Engineer: The target is a Pentapetalae protein, the retrovirus-related Pol polyprotein from transposon TNT 1-94-like beta-barrel domain-containing protein, possibly just one domain of it: MIMPNSGNCGYAYYTSTNDGYRGVWLLDSGATDHMTFTAMDFTTTSLPRRTNIANANGVTSPVTGAGTMTSSPKLQLHNTLFVSSLSHKLLSVSQVTSDLNCIVLMYPTFCLLQDILTKEIIGCGTKRGGLYYMEDLSVG

The starting design is a 76-residue minibinder: KIRIEDLLSMTYDELKEFAKDNDLESYEDEDNLYIVFEIPDSDLEEDGEDDDDIVFVLFIFNKKTGRYKFFPFRRQ

This is the structural model for those sequences.
């Protein structure tokens, strides 16, 4: 029913999609933590804060690692969980807004991560198939 | 049709008129003007790896600094 608020089990609303976007981060407002299926995303490793992740279907998956993923100097995803059974990488709205002190702005075709104090855009994504995906930023 | 380098030379007022004249998706908040448009992948890089012909571009103009950023998003 309602999740316990203890730290051992994280949650995600992620559902499997059959598209070519495995390499991008799906914005997931139901995710308690950032999650990836590949350790190659990590620039550094750390001890995970969770042992399992439960999805919306009640299926649990083990957490076997954690680390920091760095997309840019201003977009670092600390405490990202390694969950090898995921089919997509998940960016947690809750974690990203708290850790980066940013808001998420959702427009009909794109979304933004914006620093609350400076108003700088530190990340962006696009809507595809009804879902928002964050991508690596290119130098522009 | 639309080339990114054309927008780099525009002022804020010119960008707003450009978006309006070309019926481009655009938004604005206190700090930024946002414009979304499509370009061929070949215009962005010669050796595009994904073979998609169309790239969505989010162009962001900071009204306070006059700086811009843009982000290409490839679709398949």
């Amino acid at each position: 029913m309602i999740m316990p608020n203890s730290g051992n089990c994280g949650y995600a609303y992620y559902t499997s999609t059959n598209d070519g976007y495995r390499g991008v981060w799906l914005l997931d407002s139901g995710a308690t933590d950032h999650m990836t299926f590949t350790a190659m995303d990590f620039t550094t490793t750390s001890l995970p804060r969770r042992t399992n992740i439960a999805n919306a279907n009640g299926v649990t998956s083990p957490v076997t690692g954690a680390g920091t993923m760095t997309s840019s100097p201003k977009l670092q995803l600390h405490n990202t969980l390694f969950v090898s059974s995921l089919s997509h990488k998940l960016l947690s709205v809750s974690q990203v807004t708290s850790d980066l002190n940013c808001i998420v702005l959702m427009y009909p075709t794109f979304c933004l991560l914006q620093d609350i104090l400076t108003k700088e855009i530190i990340g962006c994504g696009t809507k595809r198939g009804g879902l928002y995906y964050m991508e690596d930023l290119s130098v522009g | 049709k639309i080339r990114i380098e054309d927008l780099l030379s525009m002022t804020y007022d010119e960008l707003k008129e450009f978006a309006k004249d070309n019926d481009l998706e655009s938004y604005e908040d206190e700090d930024n003007l946002y414009i979304v448009f499509e370009i061929p992948d070949s215009d962005l890089e010669e050796d595009g790896e994904d073979d998609d012909d169309i790239v969505f571009v989010l162009f962001i103009f900071n009204k306070k600094t006059g700086r811009y950023k843009f982000f290409p998003f490839r679709r398949q």

How does it sit?

Analyst: It lays a four-stranded sheet against the target's strands and loops. Binder Tyr27, Tyr34, Val36 and Leu58 surround target Phe110, while binder Phe71 and Phe73 cover target Cys124. Polar contacts from binder Glu25, Lys69 and Arg75 line the edges. These structures, and every shift in binding we discuss, come from computation rather than measurement.

Engineer: With the best design so far as our reference, how does the first trial, Y27M with F71V, fare?

Analyst: It scores far below the start, with no reliable pose. Binder Tyr27 in strand 1 lies against target Tyr107, Pro108 and Phe110, and Phe71 in strand 4 against Cys124. Losing two flat rings probably removes too much packing surface, though their shares cannot be separated.

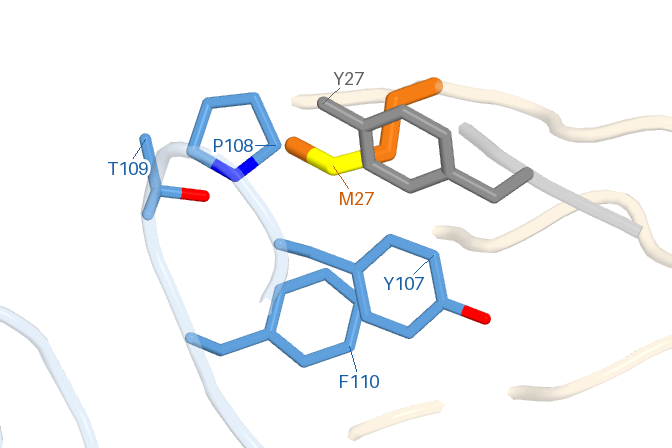
Y27M near target Tyr107, Pro108 and Phe110, with the old side chain gray, the new one orange and target residues blue. These views use one predicted model apiece and draw its polar contacts as dashes; some don't hold up in repeat predictions, and the text doesn't count them.

Engineer: What about D31N and V36A?

Analyst: The score is essentially level, so the reference stays. Binder loop residue 31 still touches target Lys119, and the alanine in strand 2 still reaches target Phe110. Binder Phe56 joins in on that ring, perhaps compensating for the smaller side chain.

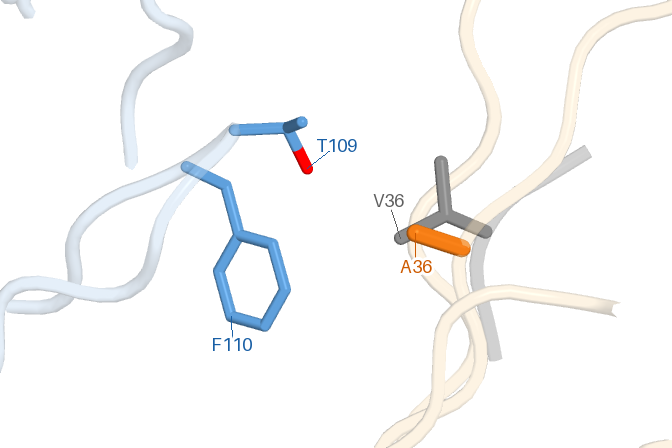
V36A beside target Thr109 and Phe110.

Engineer: And S42N?

Analyst: Predicted binding is about the same, and the change is left behind. Neither serine nor asparagine makes lasting contact with the target from this binder loop.

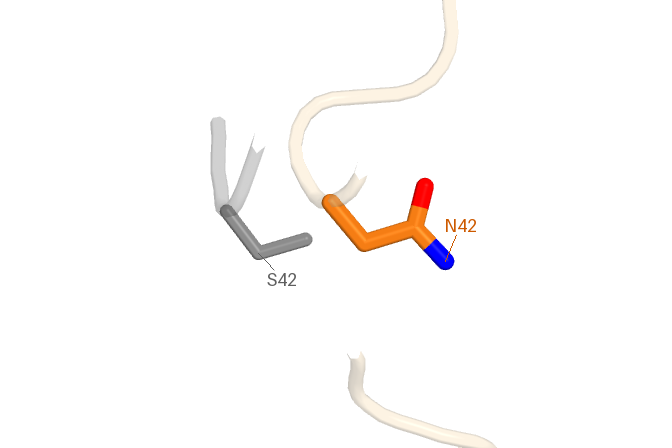
S42N, with no target residue near enough to draw.

Engineer: Next, L58V with K69Q?

Analyst: This pair scores above the start and becomes the reference. Valine, well suited to strand 3, keeps leucine's contacts with target Phe110 and Cys124. In strand 4, Gln69 gives up lysine's salt bridge to target Glu120, but keeps the hydrogen bond to Ile121's backbone and packs against that residue. Binder Phe71 also reaches Ile121, and binder Asn32 bonds to target Lys119's backbone. Closer packing may outweigh the lost charge pair, but neither change can be credited alone.

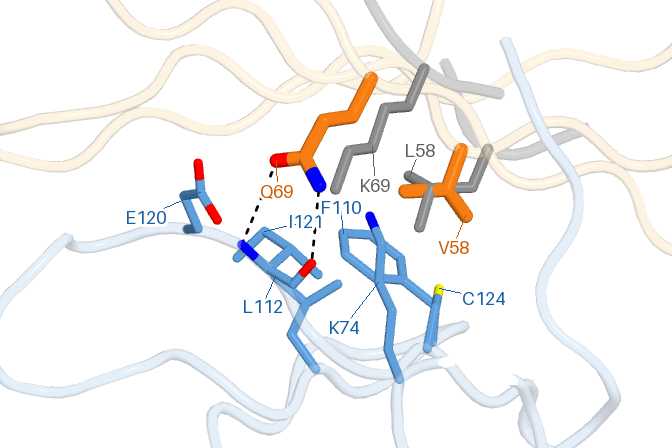
L58V and K69Q with target Phe110, Glu120, Ile121 and Cys124.

Engineer: What does N32Y do?

Analyst: Predicted binding is stronger, and this is the new reference. Tyrosine in strand 2 preserves the hydrogen bond to target Lys119's backbone and adds a ring against Ile121. It plausibly helps by offering both a polar tip and nonpolar surface. Binder Tyr34 also regains a contact with target Phe110 lost in the previous trial.

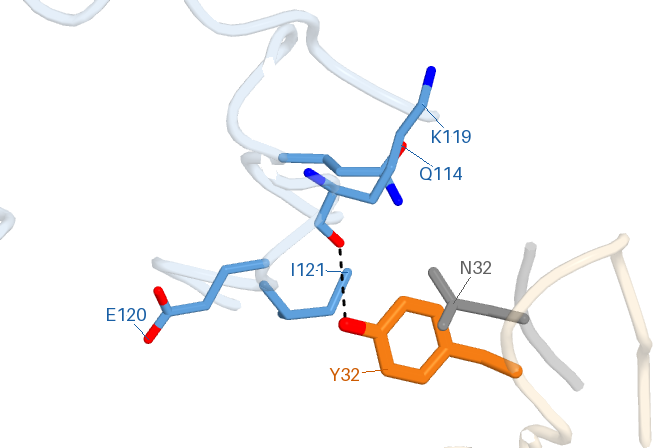
N32Y near target Lys119 and Ile121.

Engineer: How about F71R?

Analyst: It scores below the reference. Binder Arg71 still touches target Cys124 and forms a salt bridge with Asp136, but loses the phenylalanine's contact with Ile121. An exposed charge pair apparently cannot replace a ring on this nonpolar patch.

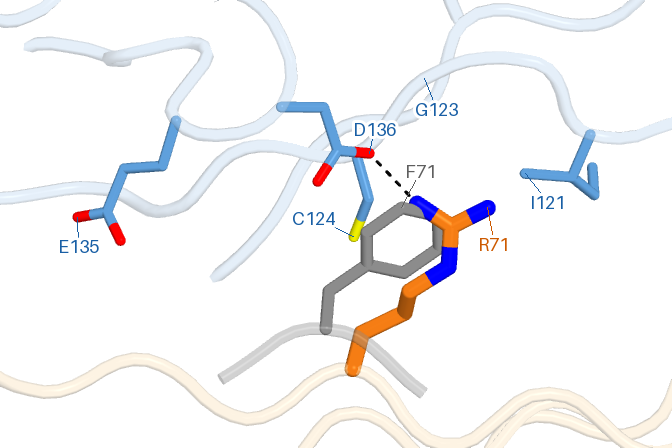
F71R with target Ile121, Cys124 and Asp136.

Engineer: And F71N together with R75H?

Analyst: The prediction is weaker binding. Binder Asn71 leaves target Ile121 and Cys124, and His75, further along strand 4, loses arginine's hydrogen bond to target Lys127's backbone. The pose moves, and binder Phe73 comes off target Cys124, Gly125 and Thr126. Together the changes seem to loosen this strand.

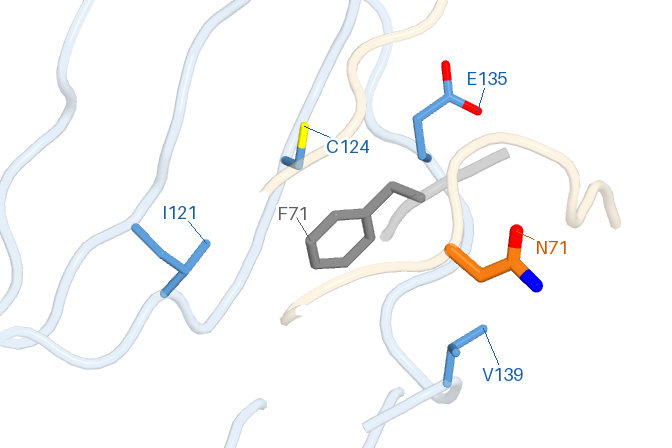
F71N near target Ile121 and Cys124.

Engineer: What happens with Y32F and Y34R?

Analyst: They score below the reference. Binder Phe32, lacking the hydroxyl, rests against target Lys119 without the hydrogen bond or the Ile121 contact. Binder Tyr34 in strand 2 spans target Tyr107, Phe110 and Leu112; arginine hydrogen-bonds to Tyr107 but lets go of Phe110. Either loss could matter, and a new salt bridge from binder Asp31 to Lys119 does not make up the difference.

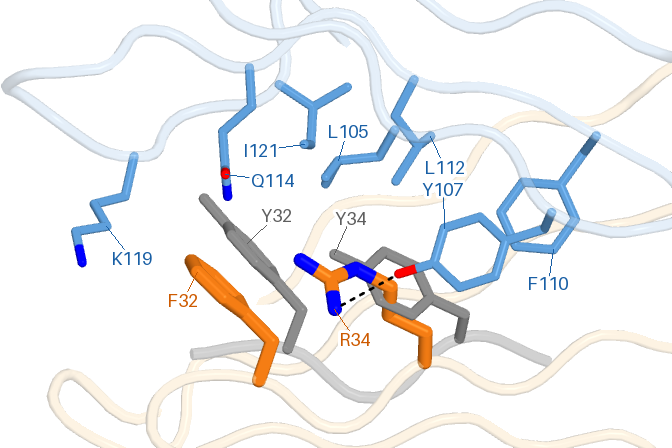
Y34R and Y32F with target Tyr107, Phe110, Leu112, Lys119 and Ile121.

Engineer: Y34R paired with F56Y?

Analyst: Predicted binding is much weaker, and no dependable pose emerges. In the reference, binder Phe56 in strand 3 packs against target Thr109 and Thr126. Adding a hydroxyl there while putting a charge at binder position 34 may disturb both patches, but there are no new contacts to check.

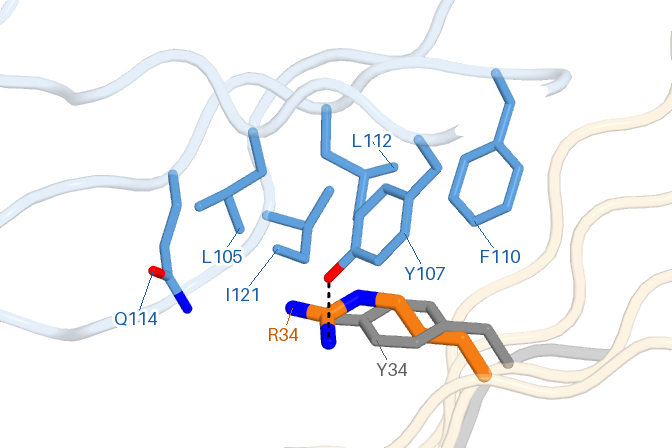
Y34R near target Tyr107, Phe110 and Leu112.

Engineer: And Y34G with F56L?

Analyst: That falls far below the reference, again without a trustworthy pose. Glycine removes the side chain covering target Tyr107, Phe110 and Leu112 and tends to destabilize strands, while leucine offers the two threonines less surface. Either could contribute.

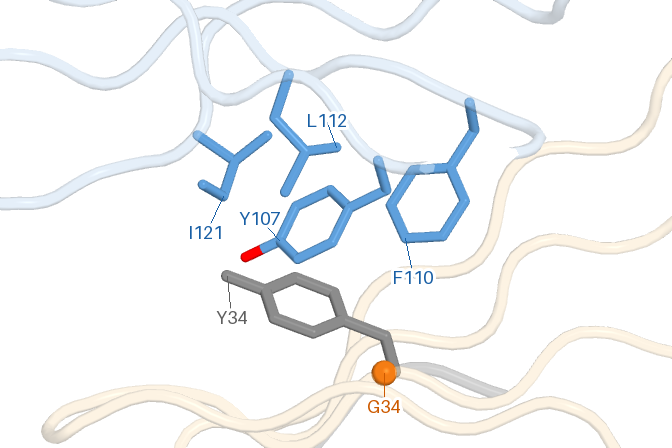
Y34G near target Tyr107, Phe110 and Leu112.

Engineer: What about Y32L alone?

Analyst: Predicted binding is far weaker. Binder Leu32 retains the packing on target Ile121 but cannot hydrogen-bond to Lys119's backbone, and binder Arg75 loses its bond to target Lys127. Asparagine and tyrosine both make the Lys119 bond, suggesting that nonpolar contact alone is not enough here.

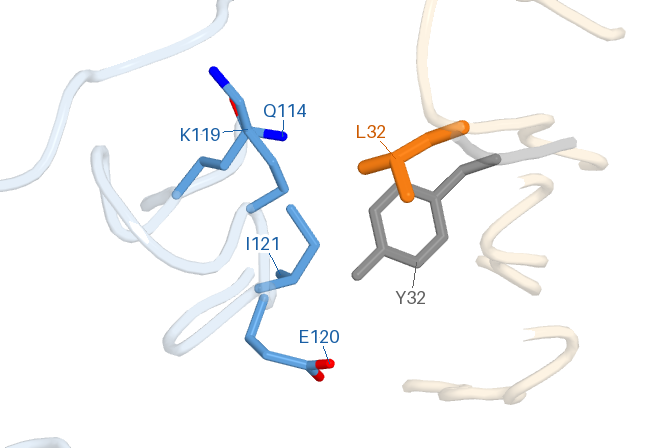
Y32L beside target Lys119 and Ile121.

Engineer: And Y32L combined with F73D?

Analyst: The combination scores below the reference. Binder Leu32 again lacks the hydrogen bond. Binder Phe73 covers target Cys124, Gly125, Thr126 and Glu135, whereas aspartate keeps none of these, making only a bond from its own backbone to target Asp136 in a shifted pose. The contacts do not explain why the drop is smaller than with Y32L alone.

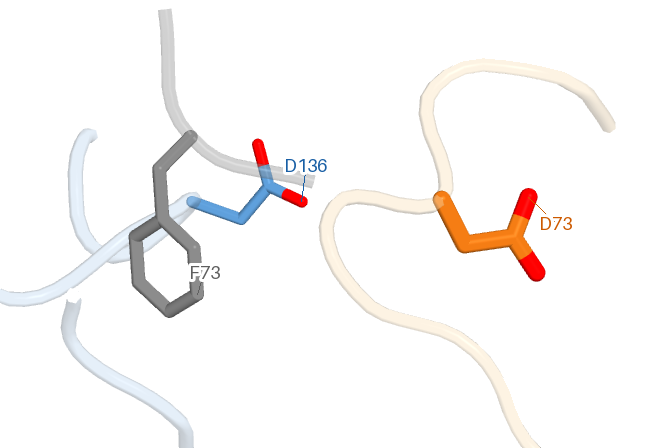
F73D near target Asp136, with the old binder laid onto the new pose.

Engineer: How do I60K and R75P fare?

Analyst: They score far below the reference, and the pose is too uncertain to read. Binder Ile60 in strand 3 only grazes target Leu112 and Ile121, but lysine would bring a charge to those nonpolar residues. Proline removes Arg75's bond to target Lys127 and may distort the binder's strand.

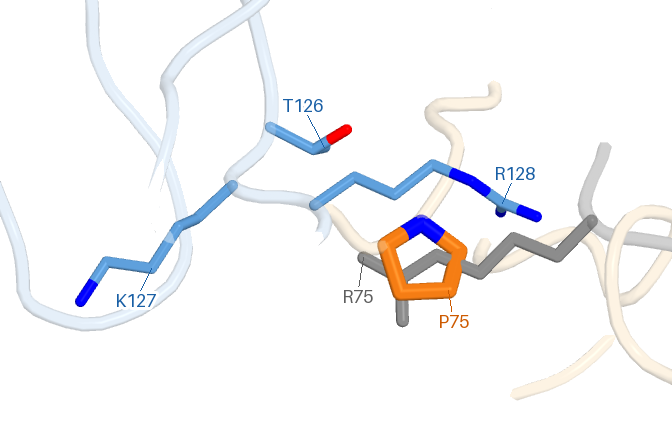
R75P near target Thr126, Lys127 and Arg128, with the variant laid onto the earlier design's pose.

Engineer: What does R75N do by itself?

Analyst: The score hardly moves, so the reference stands. Binder Asn75 gives up the hydrogen bond to target Lys127's backbone, but also removes a positive charge from beside target Arg128. The two effects may cancel.

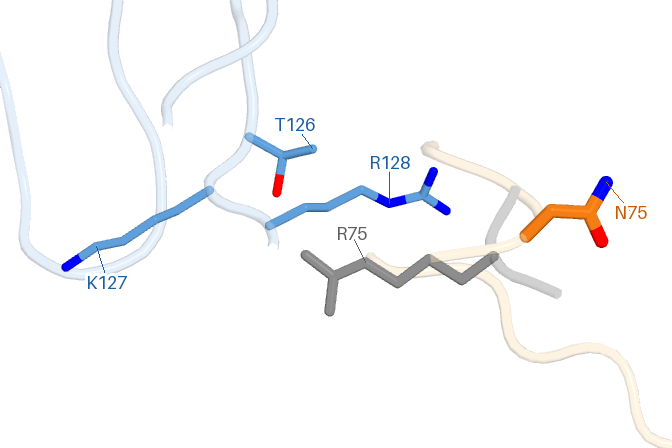
R75N with target Thr126, Lys127 and Arg128.

Engineer: And F71I with R75V?

Analyst: Much weaker binding is predicted. Binder Ile71 keeps target Cys124 but trades Ile121 for Leu137, and Val75 merely brushes target Arg128. Binder Phe56 and Val58 also lose contacts. Since position 75 tolerates asparagine, I suspect the missing ring, though valine is not tested alone.

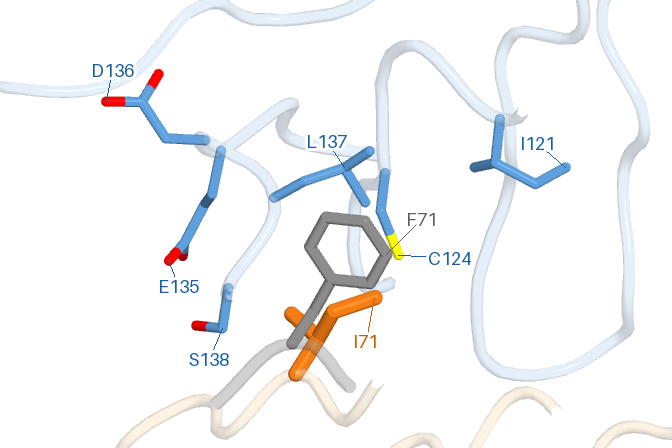
F71I with target Ile121, Cys124 and Leu137.

Engineer: What about P40L and F70Y?

Analyst: Predicted binding is stronger, so both changes carry forward. Neither binder position, in strands 2 and 4, holds a contact with the target before or after. Binder Arg75 gains a hydrogen bond to target Thr126, but the contacts do not really explain the improvement.

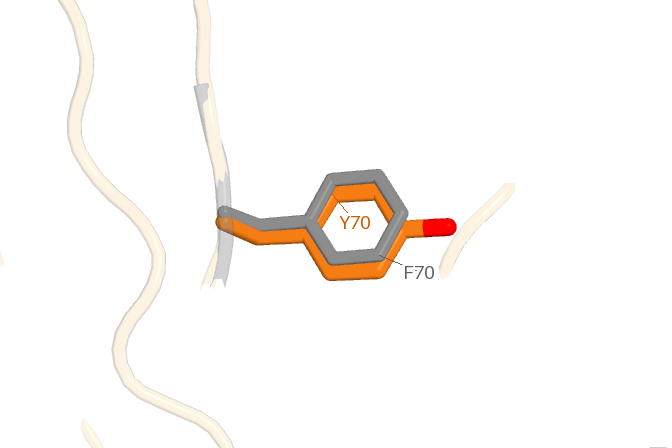
F70Y, with no target residue close enough to be shown.

Engineer: Which design is best overall?

Analyst: That last one, carrying N32Y, P40L, L58V, K69Q and F70Y. It scores far above the start, with a confidently predicted interface. Its sequence is: KIRIEDLLSMTYDELKEFAKDNDLESYEDEDYLYIVFEILDSDLEEDGEDDDDIVFVVFIFNKKTGRYQYFPFRRQ

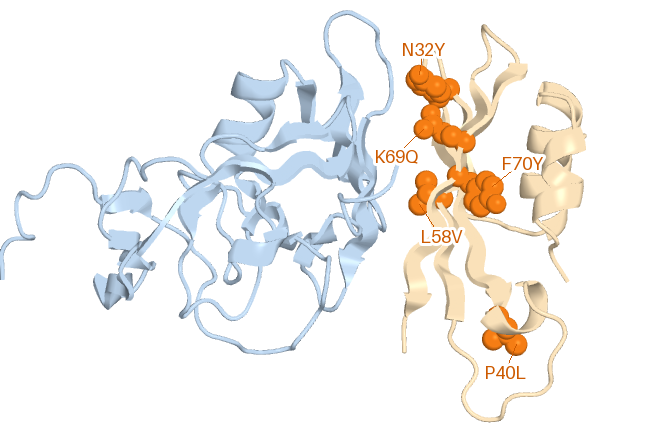
The final complex, target pale blue and binder pale orange, with side chains that differ from the start as orange spheres.

Engineer: So what does this target want from a binder?

Analyst: The predictions favor a sheet of aromatic and other nonpolar side chains. Binder Tyr27 and Tyr34 cover target Tyr107 and Phe110, supported by valines at 36 and 58. Binder Phe71 spans target Ile121 and Cys124, with Ile60 nearby, while Phe73 and Phe56 extend the cover to Thr126. Much of this evidence comes from paired changes. The clearest single preferences are phenylalanine over arginine at binder position 71, and tyrosine at 32, which both packs on Ile121 and hydrogen-bonds to Lys119's backbone.

The edges look more forgiving, as neither the Glu120 salt bridge nor binder Arg75 appears essential. The predictions argue against removing the central rings, placing charges on the nonpolar patches, or giving up the hydrogen bond at position 32.